User: The target is a DUF3471 domain-containing protein from Brevibacillus choshinensis, possibly just one domain of it, and the binder is a nanobody.

Target: MSVTGVYEHQCYGTITISYIDGQLSMRYNGLVFVLKPMADSRFLATLDESYTLQFPISFQTNHEGMIVSLSAPFEPGEGAKPLVFTRKEMNSLPKWSDGHDG

Starting nanobody: QVQLVESGGGLVQAGDSLTLSCAASGRTSRIKLMGWFRQHPGKEREFVASISLIDGSTYYADSVKGRFTISRDDVKNMVYLQMNSLKPEDTAVYYCAASPIGLTKNPGNGFLYWGQGTQVTVSS

In silico complex, binder last:
């Protein structure tokens, strides 16, 4: 099951998960993070080895096992719950127009 | 790239108040969270306060709750730390920090941009 795609939040904007040069990556706010699996099925997002900007993210599935959202710890509050970015279905329907001009 | 410059540090007496300022420049639209850390002599930097630039939520270390207030002027791209009822234990170099993501108080895990620091000395 692929985790790639676009994940949106009303206030925090858009996270894009994709492969860049074969490496699973997260693009957010003009930055690109490398994603590596953690032992507990989360992913560790890391900006680069020179900086210590790192945080875990996790993906959520529905009853059918489909990835529907991504959680990130972007809320700065003590006891704050992770923010949930909802998966956008853009890859399945960028408007019927992918084939219309033909 | 974001640059942060602190000002307002100095020598004060216990019980005094002091306001620190942090001016942000560069790609400031990418900043989601700003905060203050401090470093006592011979110790690691520790979290003091943060403010979310998305929803205005503020957080404070237990040692400063009720005495310190963090605030922001969105028009001027300034963040302030109002420090009241200062104690000798507040003596430290204070650093302004900014994050392009809304992470919490862990130093080095959520803050990418750092100022050069400003000294606050509280004499008894």
């Amino acid at each position: 099951m692929s985790v790639t795609g676009v994940y949106e939040h009303q206030c925090y904007g858009t996270i894009t998960i994709s492969y860049i040069d074969g490496q699973l990556s997260m693009r957010y706010n003009g930055l690109v993070f490398v994603l590596k699996p953690m032992a507990d099925s989360r992913f560790l997002a890391t900006l680069d080895e020179s900086y210590t900007l790192q945080f875990p993210i996790s993906f959520q599935t529905n009853h059918e096992g489909m990835i529907v959202s991504l959680s990130a710890p972007f809320e700065p509050g003590e006891g704050a719950k992770p923010l949930v970015f909802t998966r956008k279905e853009m890859n399945s329907l960028p408007k019927w127009s992918d084939g219309h001009d033909g | 790239q974001v640059q942060l410059v602190e000002s307002g540090g100095g020598l004060v007496q216990a019980g005094d108040s002091l306001t620190l300022s942090c001016a942000a420049s560069g790609r400031t639209s990418r900043i989601k969270l700003m905060g203050w850390f401090r470093q006592h002599p011979g110790k690691e930097r520790e979290f003091v306060a943060s403010i979310s630039l998305i929803d205005g939520s503020t957080y404070y270390a237990d040692s400063v709750k009720g005495r310190f207030t963090i605030s922001r002027d969105d028009v001027k791209n300034m963040v302030y730390l109002q420090m009241n009822s200062l104690k000798p234990e507040d003596t430290a170099v204070y650093y302004c920090a900014a994050s392009p993501i809304g992470l919490t108080k862990n130093p080095g895990n959520g803050f990418l941009y750092w100022g050069q620091g400003t000294q606050v000395t509280v004499s008894s």

What is the site like?

Reply: It combines hydrophobic strand residues, including target Tyr28, Leu31 and Phe55, with loops carrying target Tyr12, Asn29, Leu53 and Pro73 to Pro76. Numbering runs sequentially along each chain, not by an antibody scheme, and residues not marked as the target's are the nanobody's. All structures and binding outcomes here are computational estimates, not measurements.

User: What does p.Thr104Phe/p.Leu112Phe do to the starting design?

Reply: The predicted effect is negative. In CDR3, Thr104 originally rests against target Pro76, and Leu112 against target Leu47 and Leu53. The rings may be too bulky, but the variant has no reliable pose to confirm that.

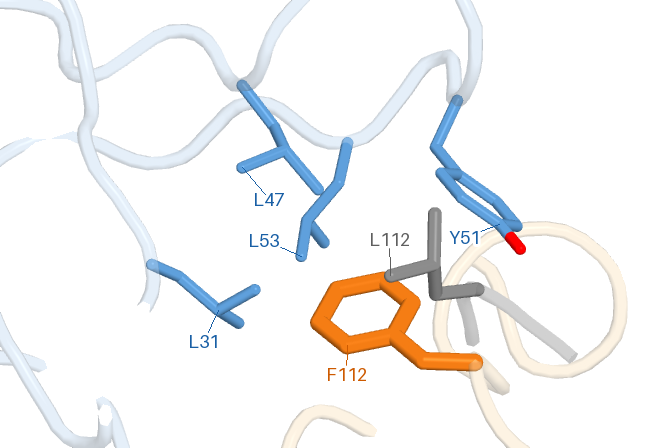
Position 112 in p.Leu112Phe, with the old side chain gray, the new one orange, and target Leu31, Leu47, Tyr51 and Leu53 blue. Throughout, dashed lines are the polar contacts of just the one model drawn; a bond that most other predictions lack is treated as absent in the text.

User: And p.Arg30Pro/p.Lys105Pro?

Reply: This variant is expected to be a weaker binder than the start. The backbone of CDR1 Arg30 hydrogen-bonds to target Asn29, while Lys105 grazes target Glu78. Proline restricts the backbone and lacks an amide hydrogen, so it could disturb either loop, though the new contacts are uncertain.

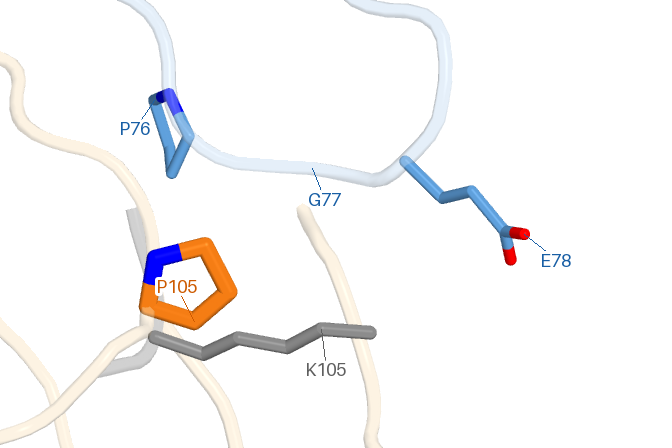
The p.Lys105Pro substitution beside target Pro76, Gly77 and Glu78.

User: What about p.Arg30Val/p.Tyr59His/p.Pro100His/p.Leu103Tyr?

Reply: Its predicted effect is negative. In the start, Arg30 and Pro100 make backbone hydrogen bonds to target Asn29, Tyr59 bonds to the backbone of target Gly77, and Leu103 lies against target Phe55 and Pro73. Polar groups may suit the hydrophobic contacts poorly, but the variant cannot be placed reliably and no substitution is isolated.

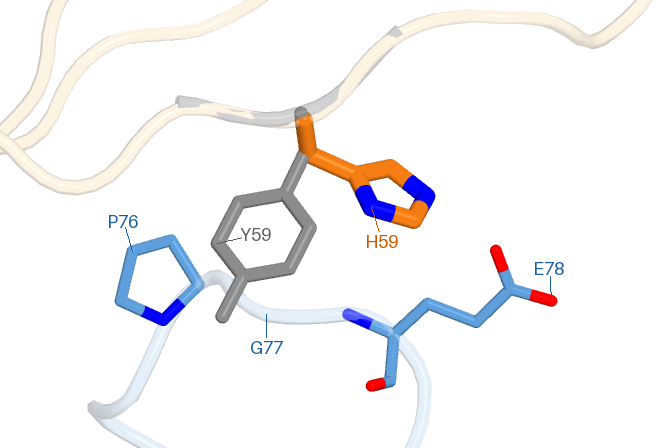
The p.Tyr59His substitution near target Pro76, Gly77 and Glu78, with the variant laid onto the earlier pose.

User: How does p.Ser52Ile/p.Gly102Phe/p.Leu103Tyr/p.Gly110Tyr fare?

Reply: It is expected to be a weaker binder. Beforehand, Ser52 touches target Pro76, Gly102 shares a backbone hydrogen bond with target Glu75, and Gly110 brushes target Leu53. All four residues grow, so crowding is plausible, although no dependable structure shows it.

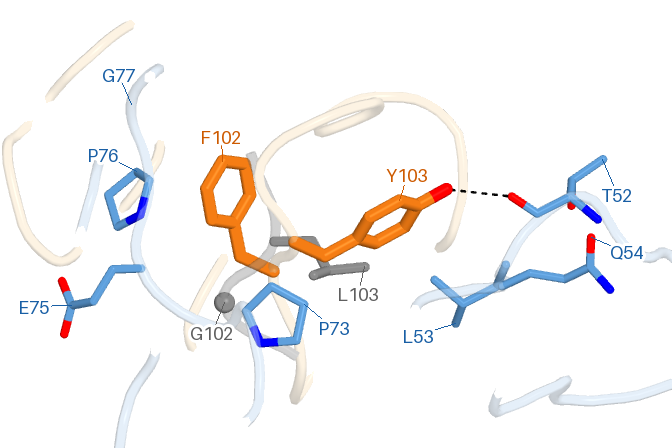
The p.Leu103Tyr/p.Gly102Phe substitutions among target Leu53, Pro73, Glu75 and Pro76.

User: And p.Tyr59Ser/p.Gly110Leu?

Reply: The predicted effect is negative, so the start remains the running best. Serine is probably too short to reproduce the contacts of Tyr59 with target Pro76 and Gly77, and leucine adds bulk near target Leu53. Where either settles is unresolved.

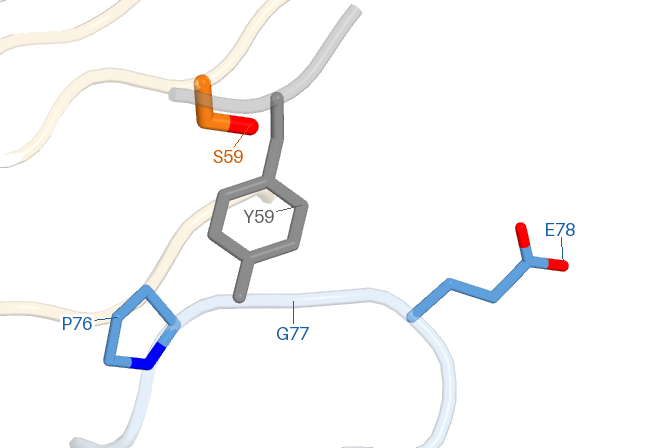
The p.Tyr59Ser substitution beside target Pro76, Gly77 and Glu78.

User: What happens with p.Arg30Gln/p.Ser52Arg?

Reply: This is expected to be a stronger binder and becomes the running best. Gln30 keeps the backbone bond to target Asn29 and adds a hydrogen bond to that residue's backbone. In CDR2, Arg52 still touches target Pro76, but also hydrogen-bonds to target Tyr12 and forms a salt bridge with target Glu75. The like-charge encounter between binder Asp55 and target Glu75 disappears, and Ile54 gains contact with target Cys11. Better charge matching probably helps, though either substitution could contribute.

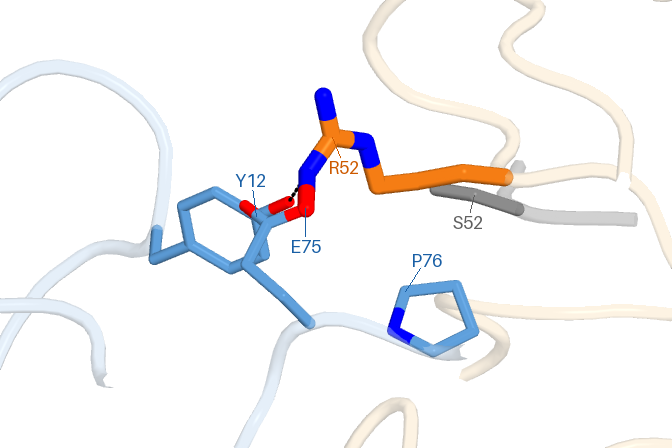
The p.Ser52Arg substitution with target Tyr12, Glu75 and Pro76.

User: What about p.Thr104Ser/p.Gly110Ser?

Reply: The predicted effect is about neutral, and the running best stands. Thr104 here contacts target Pro76 and bonds to the backbone of target Gly77, whereas Ser104 only skims them. Ser110, like the glycine, hardly meets target Leu53. The threonine's contacts therefore seem dispensable.

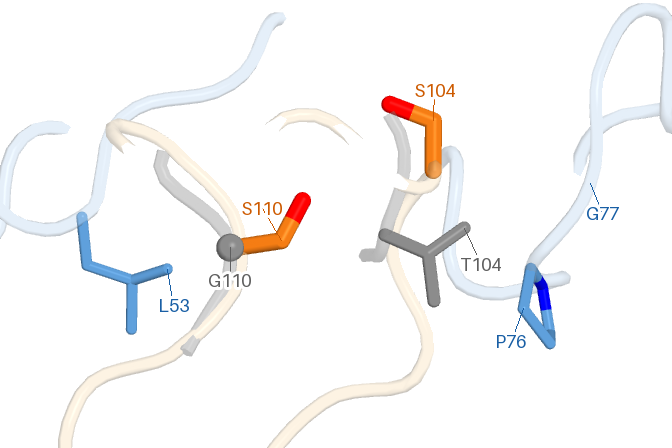
The p.Thr104Ser/p.Gly110Ser substitutions near target Leu53, Pro76 and Gly77.

User: And p.Gly102Ala/p.Gly108Asn/p.Gly110Leu/p.Leu112Ala?

Reply: A weaker binder is expected. The three glycines make only glancing contacts, but Leu112 sits against target Leu47 and Leu53. Alanine could give up that packing, and replacing glycines could reshape CDR3. Without a trustworthy pose, both remain guesses.

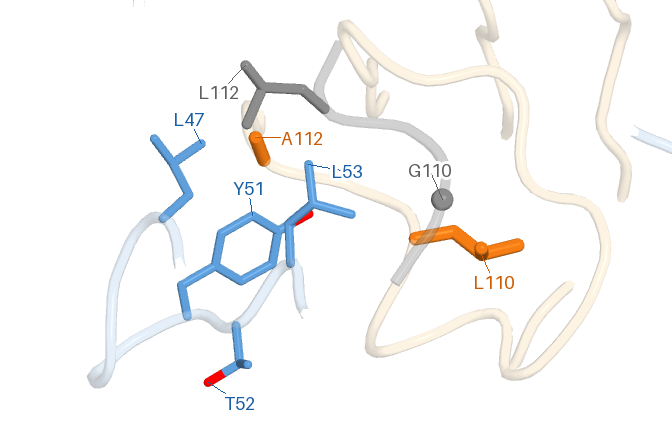
The p.Leu112Ala/p.Gly110Leu substitutions with target Leu47, Tyr51, Thr52 and Leu53.

User: How about p.Thr104Ser/p.Pro107Lys/p.Asn109Ser/p.Gly110Ser?

Reply: The predicted effect is positive, and all four carry forward. Ser104 makes backbone-to-backbone hydrogen bonds with target Pro73 and Gly77. Ser109 makes one with target Leu53, which Asn109 only brushed, and Leu103 now reaches that leucine too. Position 107 still lacks a steady contact, and 110 stays marginal. Since the serines at 104 and 110 were neutral as a pair, the difference appears to involve 107, 109 or both, perhaps through loop shape.

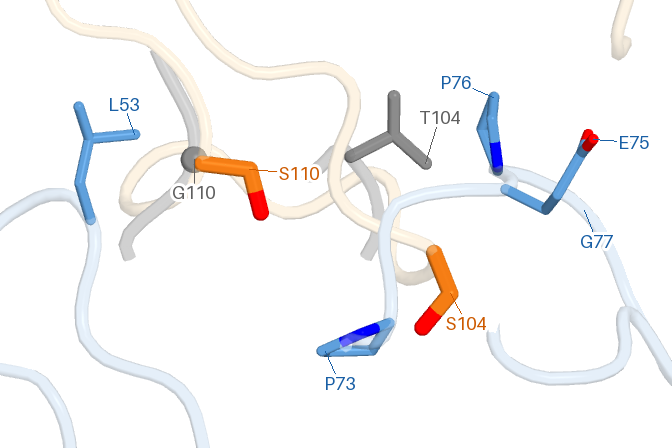
The p.Thr104Ser/p.Gly110Ser substitutions near target Leu53, Pro73 and Gly77, with the old binder laid onto the new pose.

User: What does p.Gln30Ser/p.Ile54Ser do?

Reply: It is expected to be a much weaker binder. In the running best, Gln30 bonds to and lies against target Asn29, and Ile54 leans on target Tyr12. Shortening both may strip contact from two loops at once, but the variant's placement is uncertain.

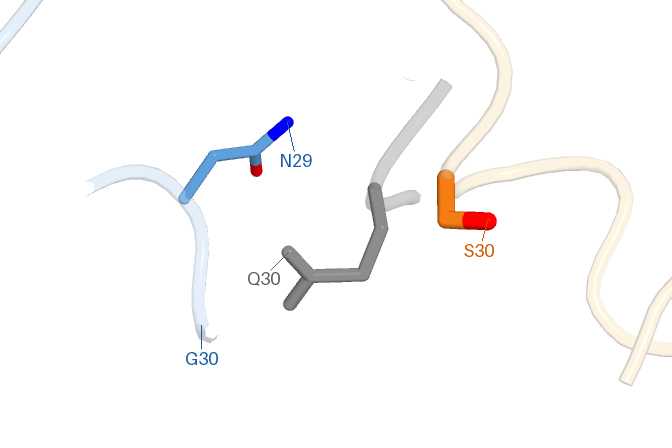
The p.Gln30Ser substitution beside target Asn29 and Gly30.

User: And p.Gly102Leu/p.Lys105Tyr?

Reply: With a positive predicted effect, this becomes the running best. Gly102 had a backbone bond to target Glu75, and Lys105 had no stable contact. Both replacements pack against target Pro76, whose nonpolar ring suits aliphatic and aromatic neighbors. That apparently outweighs losing the bond, along with the contacts of Arg52 with target Pro76 and Ile54 with target Tyr12.

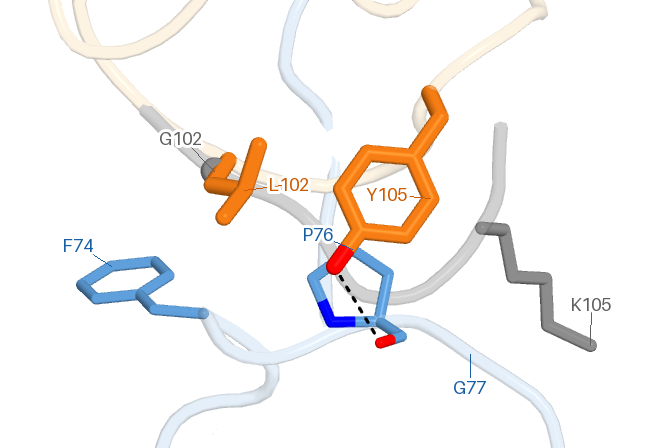
The p.Gly102Leu/p.Lys105Tyr substitutions with target Phe74, Pro76 and Gly77.

User: What about p.Arg27Asn/p.Ser99Leu/p.Ser110Val/p.Phe111Leu?

Reply: The predicted effect is strongly negative. The old contacts are too faint to explain it: Arg27 grazes target Gly30, Ser99 and Ser110 target Leu53, and Phe111 target Thr52. The variant has no credible pose, and disturbed loop structure is only a possibility.

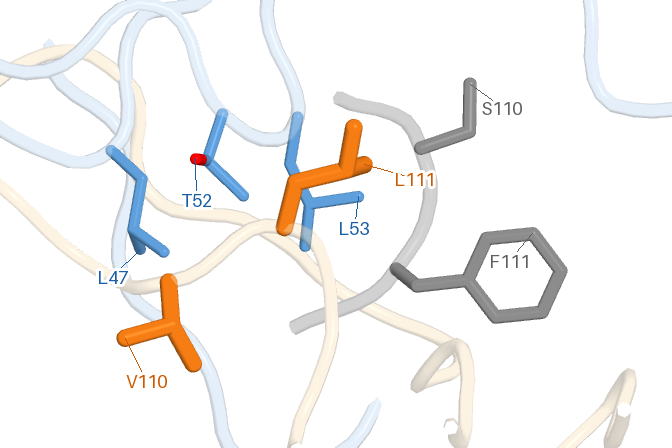
The p.Phe111Leu/p.Ser110Val substitutions near target Leu47, Thr52 and Leu53, with the variant laid onto the earlier pose.

User: How does p.Ile54Ser/p.Ser99Ala/p.Asn106Ser/p.Gly108Ala fare?

Reply: A stronger binder is expected, making this the running best. Contacts do not explain why: only Ser99 even brushed the target, at Leu53, and none of the replacements touches it steadily. Ile54 had already left target Tyr12, which may be why serine is tolerated here.

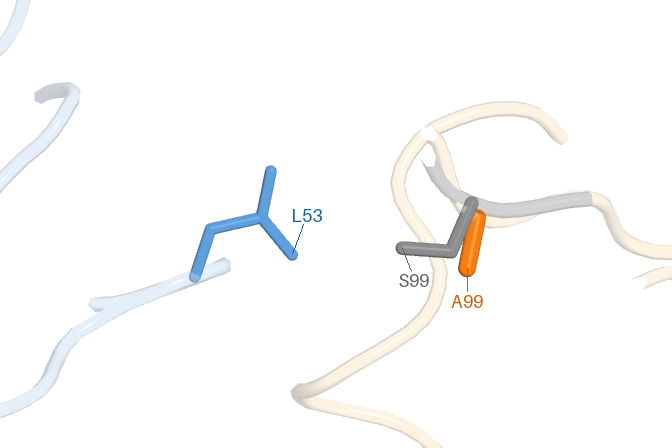
The p.Ser99Ala substitution near target Leu53.

User: And p.Gln30Arg/p.Arg52Ser/p.Leu102Gly/p.Tyr105Lys?

Reply: Restoring these starting residues has a strongly negative predicted effect. Ser52 loses the arginine's bonds to target Tyr12 and Glu75, and binder Asp55 again sits near that glutamate. Gly102 gives up the packing against target Pro76. Arg30 keeps the backbone bond to target Asn29, and Tyr105 had become marginal, so positions 52 and 102 are the likelier causes.

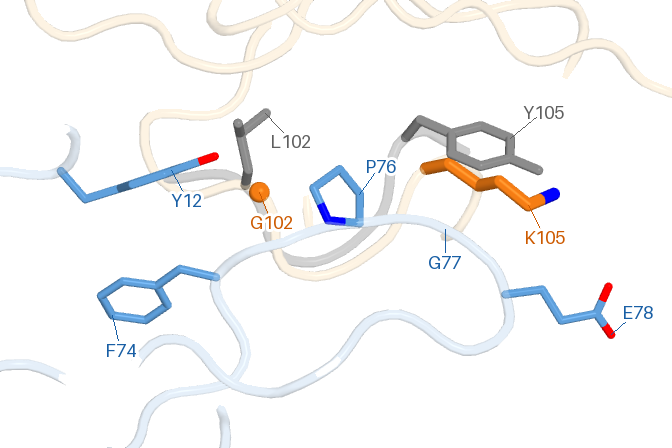
The p.Leu102Gly/p.Tyr105Lys substitutions with target Tyr12, Phe74, Pro76 and Glu78.

User: What happens with p.Leu103Met/p.Ser104Val?

Reply: This variant is expected to be a far weaker binder. Leu103 spans target Leu53, Phe55, Pro73 and Phe74, while methionine keeps only the first two, suggesting that branched leucine fits better. Position 104 skims target Pro76 either way. Leu102 gains contact with target Tyr12, but target Leu53 loses its packing with binder Pro100 and its bond with binder Ser109.

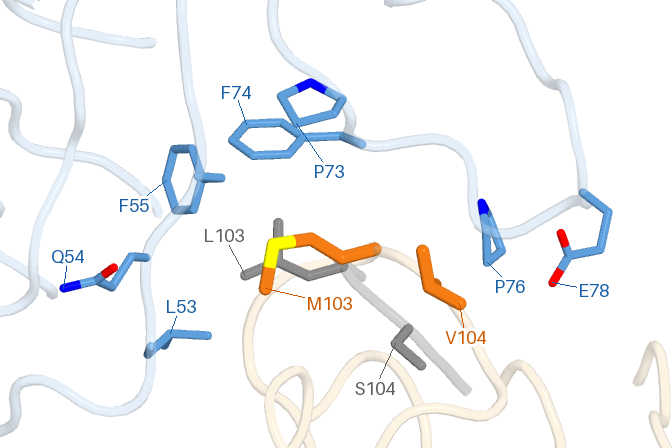
The p.Leu103Met/p.Ser104Val substitutions among target Leu53, Phe55, Pro73, Phe74 and Pro76.

User: What about p.Lys32Gly/p.Ser110Leu?

Reply: The predicted effect is negative, and large. Gly32 drops a faint contact with target Asn29, while Leu110 remains as peripheral as the serine. Nearby, Ser109 loses its bond to target Leu53 and Leu112 its packing with target Leu47, so the damage may be indirect, through a shift in CDR3.

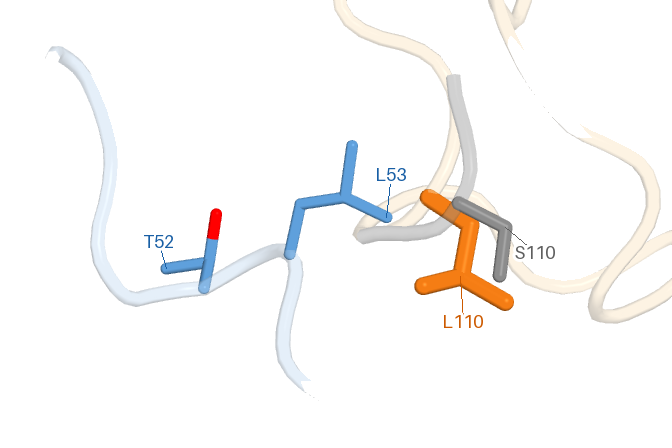
The p.Ser110Leu substitution beside target Thr52 and Leu53.

User: And p.Ser110Phe/p.Leu112His?

Reply: A much weaker binder is expected. Leu112 lies against target Leu31, Leu47 and Leu53, whereas the more polar histidine meets target Leu47 and Tyr51, probably a poorer match. Phe110 adds bulk but only light contacts. Pro100 no longer packs against target Leu53, and the Ser109 bond is lost.

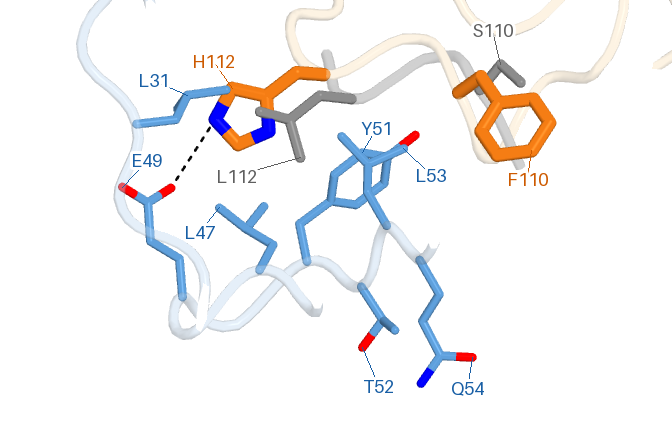
The p.Leu112His/p.Ser110Phe substitutions with target Leu31, Leu47, Tyr51 and Leu53.

User: How about p.Ser104Val/p.Leu112Phe?

Reply: Its predicted effect is strongly negative. Val104 loses a slight touch on target Pro76, and Phe112 trades target Leu31 for target Asp48, a less natural partner for a nonpolar ring. Gln30 picks up target Leu31, but Arg52 loses its bond to target Tyr12, and both the Leu103 packing and Ser109 bond with target Leu53 disappear. Either substitution could be responsible.

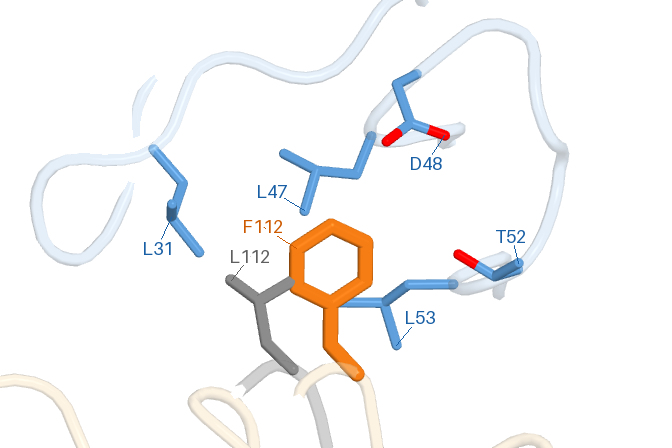
The p.Leu112Phe substitution among target Leu31, Leu47, Asp48 and Leu53.

User: Which design is best overall?

Reply: It is the running best reached with p.Ile54Ser/p.Ser99Ala/p.Asn106Ser/p.Gly108Ala. Its interface is confidently predicted, and it is expected to be a far stronger binder than the start.

Final nanobody: QVQLVESGGGLVQAGDSLTLSCAASGRTSQIKLMGWFRQHPGKEREFVASIRLSDGSTYYADSVKGRFTISRDDVKNMVYLQMNSLKPEDTAVYYCAAAPILLSYSKASSFLYWGQGTQVTVSS

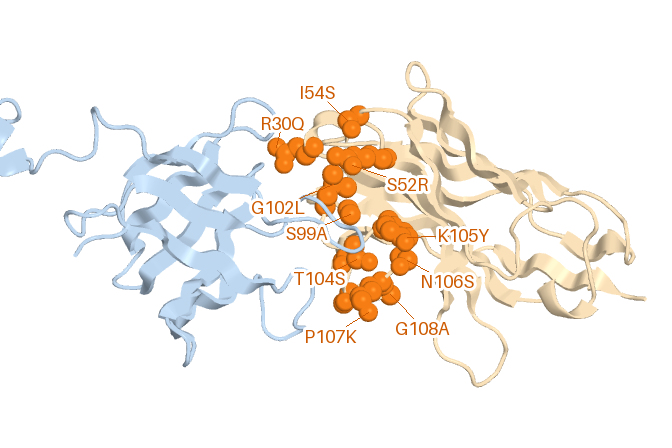
The whole final complex, with the target pale blue, the binder pale orange and side chains that differ from the start as orange spheres.

User: What does this target want from a binder?

Reply: The predictions favor a hydrophobic CDR3 core: Pro100 on target Leu31 and Leu53, Ile101 among target Tyr28, Phe33, Phe55 and Phe74, Leu102 on target Pro76, Leu103 spanning target Leu53 and Phe74, and Leu112 on the target's three-leucine patch. Ile101 is never varied, so its role rests on contacts alone. Around that core, they favor a long, positive Arg52 for target Glu75 and Tyr12, and backbone hydrogen bonds from Gln30 and Pro100 to target Asn29 and from Ser109 to target Leu53.

They disfavor replacing Leu103 or Leu112, putting valine or phenylalanine at 104, going larger than serine at 110, and leaving Asp55 near target Glu75 without a countercharge. Because substitutions always come in groups, these preferences are inferences, but together they point to aliphatic side chains on the hydrophobic patch and small residues at 104, 109 and 110 beside it.